Biochemist: The surface this nanobody covers is a patch of loops, strands and helices on a Streptomyces NUDIX domain-containing protein.

The target is: MSRAVTSLLRRHRRQLRPDEPRWHPRATGSLALWQLDGDIALVLPTYNQRGWYLPGGALEQDEDPERALSRELLEETGLRRQPLRLLVIESVRADPARGKPAGENYIWQVEPPTRQEWDNIRLPPQELKDKRLVPPSDLGQFVRPALERRIRTALKAQATNTTLYLPPSH

The starting nanobody is: QVQLVESGGGLVQAGDSLRLSCAASGRYNSKDDRGWFRQAPGKERERVASIRGRSGRTDYADSVKGRFTISRDNAKRTLYLQMNTLKPEDTAVYYCAAITKWFEDYWGQGTQVTVSS

Here is the predicted structure of the unmutated complex.
């Protein structure tokens, strides 16, 4: 992880306090902005009430966010990818009604698959039931508003060659 | 869909042991973290024990350490809680639960454990 990314992560983490968690002290995940010809890779988990989502998932205990991204992509798609650059750090409020602590999502720029690599992905059937490439103009048809905001912030960060902080949404 | 169903609860005396089971039906992801929670009358639900799906690492509430053991059998799609040296304060409805890597949890209906003096 670069010095700049590490410094940014430390600053944003201090803005949030852990709540009394049911499962984990923080709800921290790494997600891929993974594109092919401008279209955004989405996956459909086998159990999840949110529908289509970015590839990725929760960090394991003591796992760096970059390692978590690479591990999740390998598990979900069979492709070895390293994150190229951090695009977004999103702060996530605790949700006590669901027992979810406060945390962060890290959204990474990832080297695109080739068309052949994409077409040949075999999804792990216990985790994912579908995959799709979605033009940015169609995102609102596929993803909930919170994920759409996240993806659009990541696209802006990519286009401006920056890393953006996304504060908690309702 | 996924359903979690607890069994093995009952009425026992202080000092007794019980073993709770939680069978999963439908889709089963061994990478989900799993755990036992309990709720006594008038109290909030609390975590009793958990097991990480990938690593198998366990964690316990201080009140049950050394007395309770969580385990799982992925082939049988079953989570267990061995409860030894039961005390009246262990009286509660016990819930089996799991959480996905997307932080979406799902719960069983609960099984009553009552420990008499």
């Amino acid at each position: 992880m670069s010095r700049a990314v590490t410094s940014l992560l430390r600053r944003h983490r201090r803005q949030l306090r852990p709540d009394e968690p049911r499962w984990h002290p923080r709800a921290t995940g790494s997600l891929a902005l993974w594109q092919l010809d401008g279209d955004i890779a989405l996956v459909l988990p086998t159990y999840n009430q949110r529908g289509w989502y970015l590839p990725g998932g929760a960090l394991e205990q003591d796992e760096d966010p970059e390692r978590a991204l690479s591990r999740e992509l390998l598990e979900e798609t069979g492709l070895r990818r390293q994150p190229l650059r951090l695009l977004v750090i999103e702060s996530v409020r605790a949700d006590p009604a669901r027992g979810k602590p406060a945390g962060e999502n890290y959204i990474w720029q990832v080297e695109p698959p080739t068309r052949q690599e994409w077409d040949n992905i075999r999804l792990p059937p216990q985790e994912l039931k579908d995959k799709r490439l979605v033009p940015p103009s169609d995102l609102g048809q596929f993803v909930r508003p919170a994920l759409e905001r996240r993806i659009r912030t990541a696209l802006k960060a990519q286009a401006t060659n920056t890393t953006l902080y996304l504060p908690p949404s309702h | 869909q996924v359903q979690l169903v607890e069994s093995g609860g009952g009425l026992v005396q202080a000092g007794d042991s019980l073993r709770l089971s939680c069978a999963a039906s439908g889709r089963y992801n061994s990478k989900d973290d799993r755990g036992w929670f309990r709720q006594a009358p008038g109290k909030e639900r609390e975590r009793v024990a958990s097991i990480r799906g990938r690593s198998g690492r366990t964690d316990y509430a201080d009140s049950v350490k050394g007395r309770f053991t969580i385990s799982r059998d992925n082939a049988k799609r079953t989570l267990y809680l061995q409860m030894n040296t039961l005390k009246p304060e262990d009286t509660a409805v016990y819930y089996c639960a799991a959480i996905t890597k997307w932080f979406e949890d799902y719960w069983g209906q609960g099984t009553q454990v009552t420990v008499s003096s």

Structural biologist: Both the structures and the changes in binding are computed, not measured. Numbering is sequential along each chain, with no antibody scheme. Edited residues are always the nanobody's, and their partners the target's.

Biochemist: What happens with Arg27 to Gly, Asp32 to Trp, Gly35 to Met and Thr100 to Asp?

Structural biologist: Arg27 rests on target Thr46 and Thr100 on Tyr47; Gly35 grazes Trp23, and Asp32 has no steady partner. The variant is predicted to bind more tightly and becomes the running best. In a shifted pose, Trp32 and Asp100 meet Tyr47, Met35 meets Gly99, and Gly27 hardly engages. Added packing may help, but no single edit can be credited.

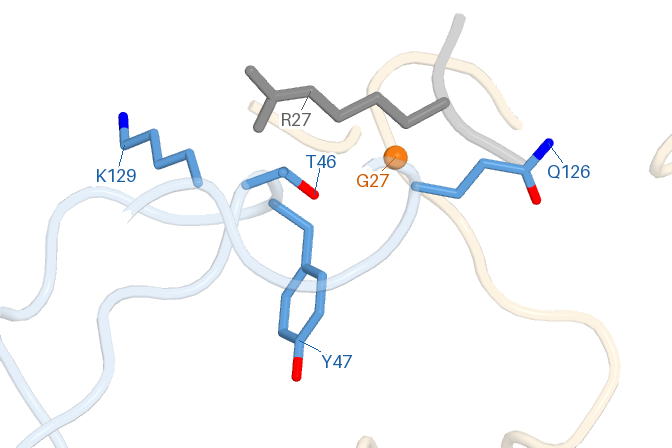
Arg27 to Gly near target Thr46, Tyr47 and Gln126, with the old side chain gray, the new residue orange and the target blue. These views use one predicted model apiece and draw its polar contacts as dashes; the text follows the consensus of the predictions, so the two can differ.

Biochemist: And Arg52 to Met, Asp59 to Phe, Trp102 to Ile and Phe103 to Met?

Structural biologist: Arg52 touches target Pro25, and Asp59 Trp23. Trp102 nestles against Val43, Pro45, Tyr47 and Tyr53, and Phe103 against Ala27, Thr28 and Ala58. This set is predicted to be strongly deleterious. The pose moves, Met52 disengages and Ile102 reaches only Asn48 and Tyr53, suggesting lost aromatic packing.

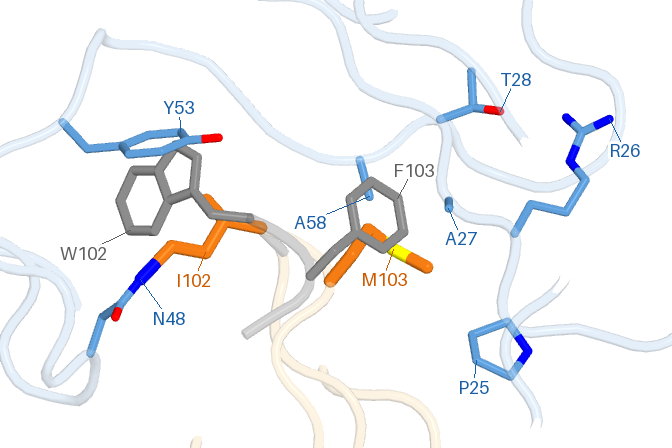
Trp102 to Ile and Phe103 to Met, near target Ala27, Asn48, Tyr53 and Ala58.

Biochemist: What about Ile99 to Tyr, in CDR3?

Structural biologist: Ile99 only brushes target Arg98, Gly99 and Lys100. The edit is predicted to be beneficial and is carried forward. Tyr99 lies against Arg98 and hydrogen-bonds to its backbone, so its length and hydroxyl probably bridge a gap.

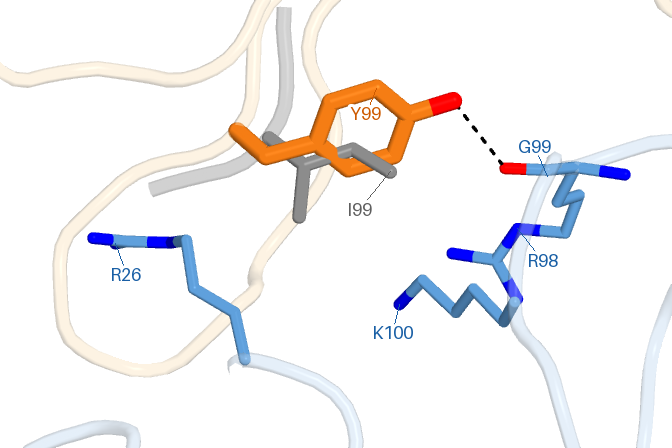
Ile99 to Tyr beside target Arg98, Gly99 and Lys100.

Biochemist: And Asn29 to Gly, in CDR1?

Structural biologist: Asn29 hydrogen-bonds to target Glu127. The swap is predicted to be neutral and is not kept. Glycine has no lasting contact, so that bond seems dispensable.

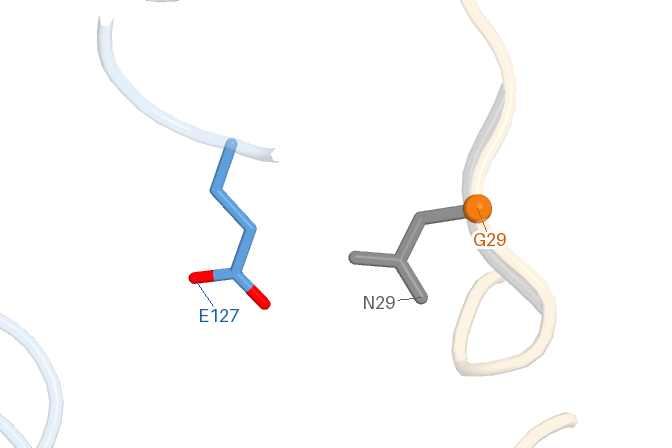
Asn29 to Gly beside target Glu127.

Biochemist: How does Phe103 to Ile fare?

Structural biologist: This CDR3 ring sits against target Arg26, Ala27, Lys100 and Pro101. The variant is predicted to bind far more weakly. Ile103 keeps a backbone bond to Lys100 but leans on Tyr53, while nanobody Lys101 loses its bonds to Ala58 and Glu72. The ring may help seat the loop.

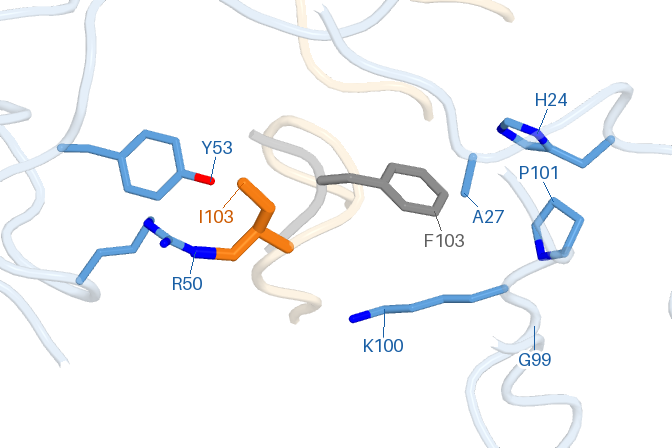
Phe103 to Ile among target Ala27, Tyr53, Lys100 and Pro101.

Biochemist: And Asp100 to Ser, in the same loop?

Structural biologist: Asp100 hydrogen-bonds to target Tyr47 and, through its backbone, Arg26. Serine is predicted to be deleterious. It still touches Tyr47 but makes neither bond, which probably explains the cost.

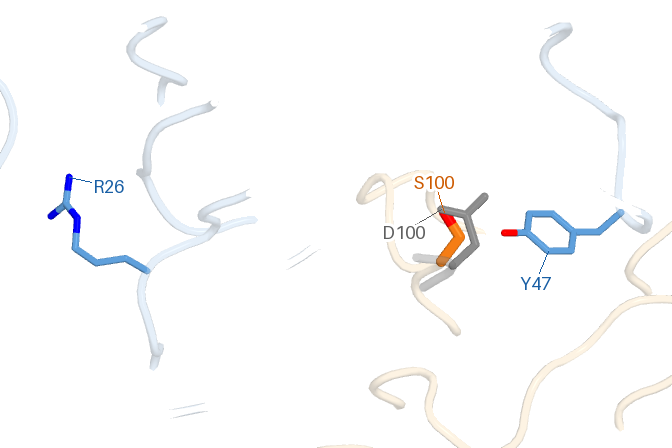
Asp100 to Ser with target Arg26 and Tyr47.

Biochemist: What does Tyr99 to Trp do?

Structural biologist: Tyr99 holds the backbone of target Arg98. With tryptophan, the nanobody is predicted to bind more weakly. The larger ring settles on Lys100 and Pro101 without that hydrogen bond, so bulk seems a poor substitute for the hydroxyl.

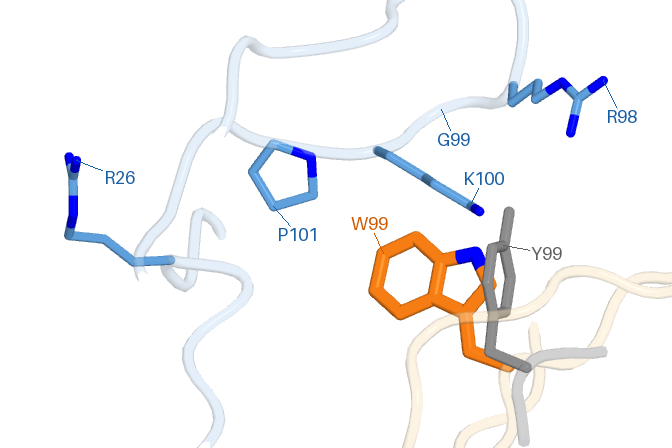
Tyr99 to Trp near target Arg98, Lys100 and Pro101.

Biochemist: And Gly27 to Glu, Asp33 to Ser, Phe103 to Val and Tyr106 to His?

Structural biologist: Gly27 skims target Thr46 and Tyr47, Asp33 and Phe103 share Arg26, and Tyr106 spans Tyr47, Gln49 and Arg50. The combination is predicted to be deleterious. Glu27 gains packing and Ser33 meets Pro25, but Val103 loses Pro101 and His106 retains only Tyr47. The smaller CDR3 side chains may cover too little.

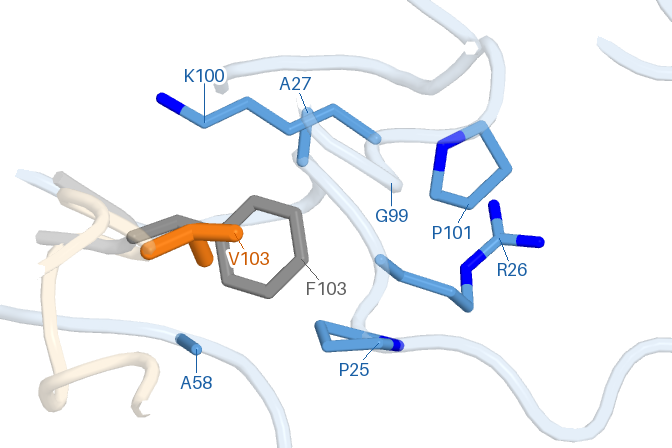
Phe103 to Val near target Arg26, Ala27 and Lys100.

Biochemist: What about Tyr28 to Ile, in CDR1?

Structural biologist: Tyr28 has no stable target partner. This variant is predicted to bind more tightly and becomes the running best. Ile28 has no partner either. Nanobody Trp102 gains a bond to the Gly56 backbone, but local contacts don't explain the result.

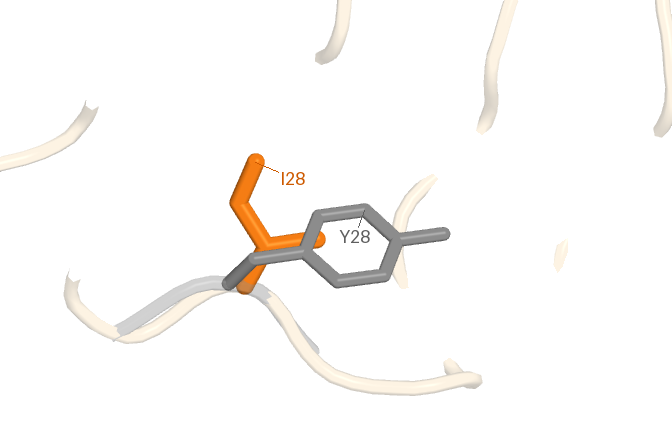
Tyr28 to Ile, with no target residue close enough to draw.

Biochemist: And Glu104 to Asp, in CDR3?

Structural biologist: Glu104 forms salt bridges with target Arg50 and Arg144 and a hydrogen bond with Tyr53. Shortening it is predicted to be neutral, so glutamate stays. Asp104 loses the Arg50 bridge but keeps the other two bonds, which apparently suffice.

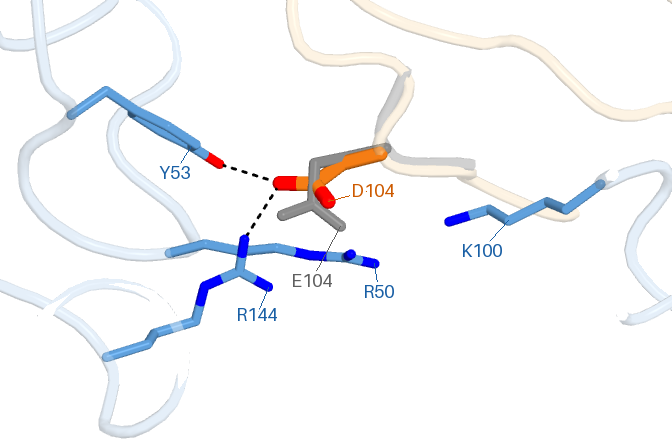
Glu104 to Asp among target Arg50, Tyr53 and Arg144.

Biochemist: How about Asp33 to Gly, Arg54 to Gly, Tyr99 to Arg and Asp105 to Phe?

Structural biologist: Asp33 pairs with target Arg26, Arg54 with Glu60 and Glu75, and Asp105 with Arg98 and Lys100; Tyr99 bonds to Arg98. The variant is predicted to bind much more weakly. The glycines lose contact, Arg99 grazes Ala58, and Phe105 rests on Gly99 and Lys100. The missing salt bridges are a likely cause.

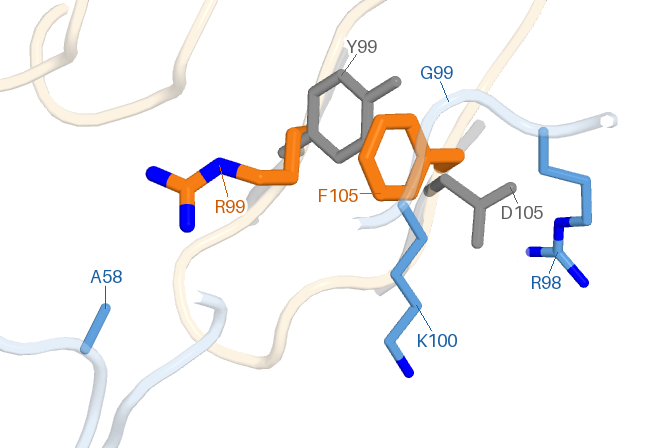
Asp105 to Phe and Tyr99 to Arg, near target Ala58, Arg98 and Lys100.

Biochemist: And Arg52 to His, Asp100 to Lys, Glu104 to Phe and Tyr106 to Trp?

Structural biologist: Arg52 bonds to target Gln61, Asp100 to Tyr47, and Glu104 to Arg50, Tyr53 and Arg144; Tyr106 covers Tyr47, Gln49 and Arg50. Together the edits are predicted to be highly deleterious. The pose shifts, His52 meets Trp23 and Trp106 leaves Arg50. The new lysine pairs with Glu127, but that probably cannot repay the bonds both acids made.

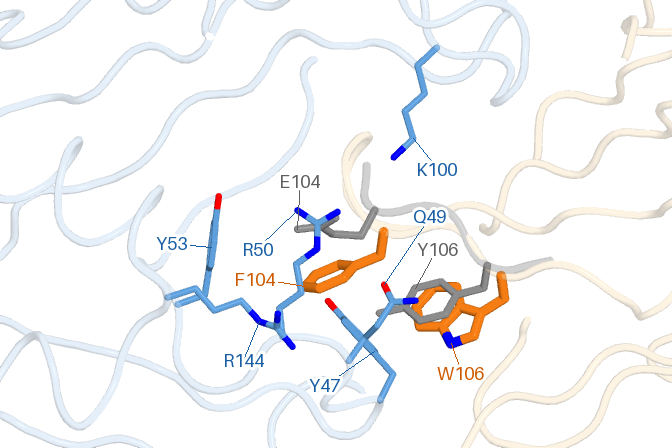
Glu104 to Phe and Tyr106 to Trp, near target Tyr47, Arg50 and Arg144.

Biochemist: What of Trp102 to Asn, Phe103 to Gln, Glu104 to Phe and Asp105 to Asn?

Structural biologist: The rings contact target Val43, Pro45 and Ala27, among others, and the acids pair with Arg50, Arg144, Arg98 and Lys100. This variant is predicted to bind far more weakly. Its placement is too uncertain to describe contacts, plausibly because CDR3 loses shape and charge complementarity together.

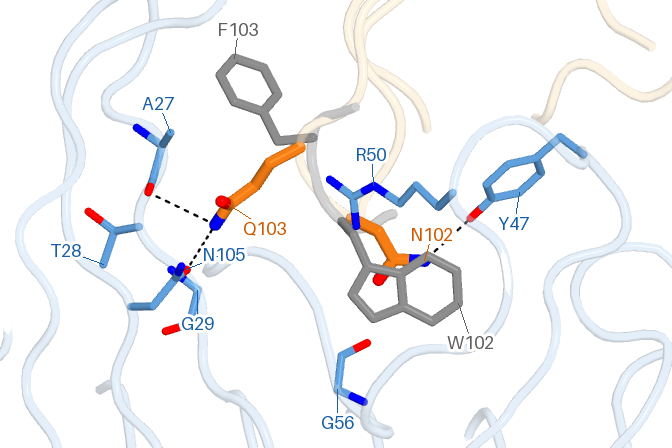
Trp102 to Asn and Phe103 to Gln, with target Ala27, Tyr47 and Arg50.

Biochemist: And Gly26 to Asn, in CDR1?

Structural biologist: Gly26 just reaches target Tyr47. The edit is predicted to be neutral and is left out. Asn26 finds no steady partner, as might suit a peripheral position.

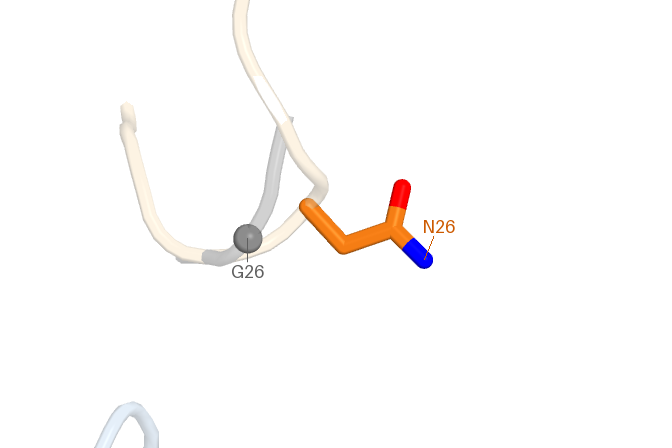
Gly26 to Asn, with no target residue near enough to show.

Biochemist: What about Trp32 to Tyr, Arg54 to Asn, Arg57 to Gln and Tyr99 to Phe?

Structural biologist: Trp32 touches target Tyr47, and Tyr99 bonds to Arg98. In CDR2, Arg54 pairs with Glu60 and Glu75, and Arg57 bonds to Gln61. The set is predicted to be strongly deleterious. Tyr32 hydrogen-bonds to Tyr47 and Asn54 to Glu60, but Gln57 and Phe99 scarcely reach their partners. Lost charges and the missing hydroxyl could both contribute.

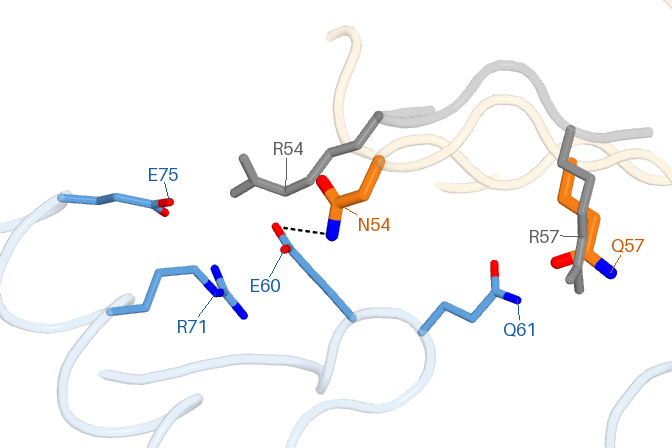
Arg54 to Asn and Arg57 to Gln, near target Glu60, Gln61 and Glu75.

Biochemist: And Asp33 to Gln, Arg57 to Gln, Tyr99 to Thr and Glu104 to Ala?

Structural biologist: Their partners include target Arg26, Gln61, Arg98 and Arg50, respectively. The variant is predicted to bind much more weakly. All four replacements make little or no contact, so the cost probably reflects several lost polar bonds.

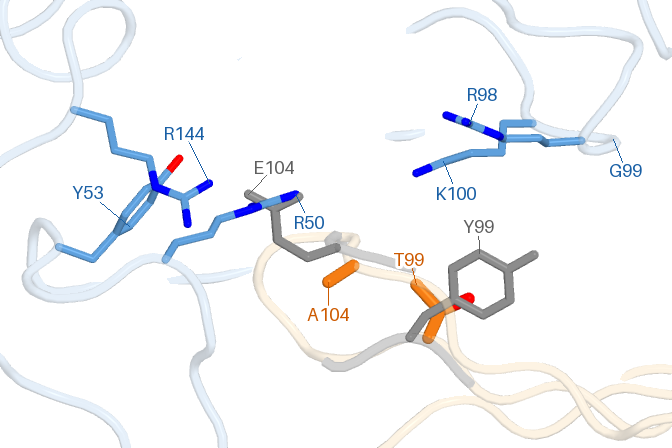
Glu104 to Ala and Tyr99 to Thr, near target Arg50, Arg98 and Arg144.

Biochemist: Which design is best overall?

Structural biologist: The one carrying Arg27 to Gly, Tyr28 to Ile, Asp32 to Trp, Gly35 to Met, Ile99 to Tyr and Thr100 to Asp. It is predicted to bind far more tightly than the start, with a confidently modelled interface.

Its sequence is: QVQLVESGGGLVQAGDSLRLSCAASGGINSKWDRMWFRQAPGKERERVASIRGRSGRTDYADSVKGRFTISRDNAKRTLYLQMNTLKPEDTAVYYCAAYDKWFEDYWGQGTQVTVSS

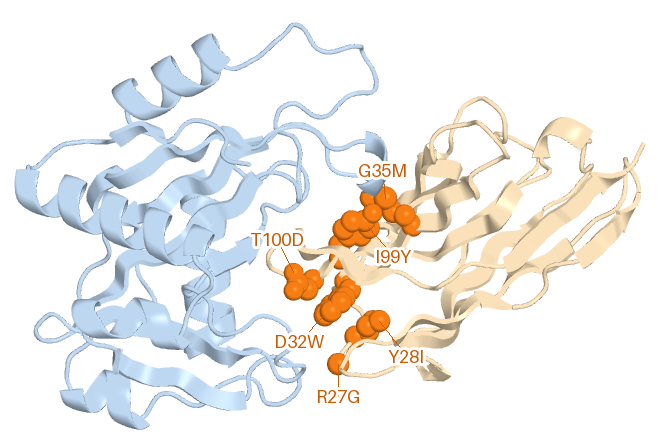
The final complex, with the target pale blue, the nanobody pale orange and the changed side chains as orange spheres.

Biochemist: So what does this target want from a binder?

Structural biologist: The predictions favor an interface carried by CDR3. Single edits support tyrosine at 99 for the target's Arg98 backbone, aspartate at 100 for Tyr47, and phenylalanine at 103 against Arg26 and Ala27. Either acid serves at 104, facing Arg50 and Arg144.

Less directly, contacts and combined edits favor nanobody Trp102 against target Val43, Pro45 and Tyr53, an acid at 105 for Arg98 and Lys100, and positive charges at 54 and 101 for the target's glutamates. Nanobody positions 26 and 29 look tolerant. The predictions argue against shrinking the CDR3 aromatics, trading the hydroxyl at 99 for bulk, or removing several salt bridges at once.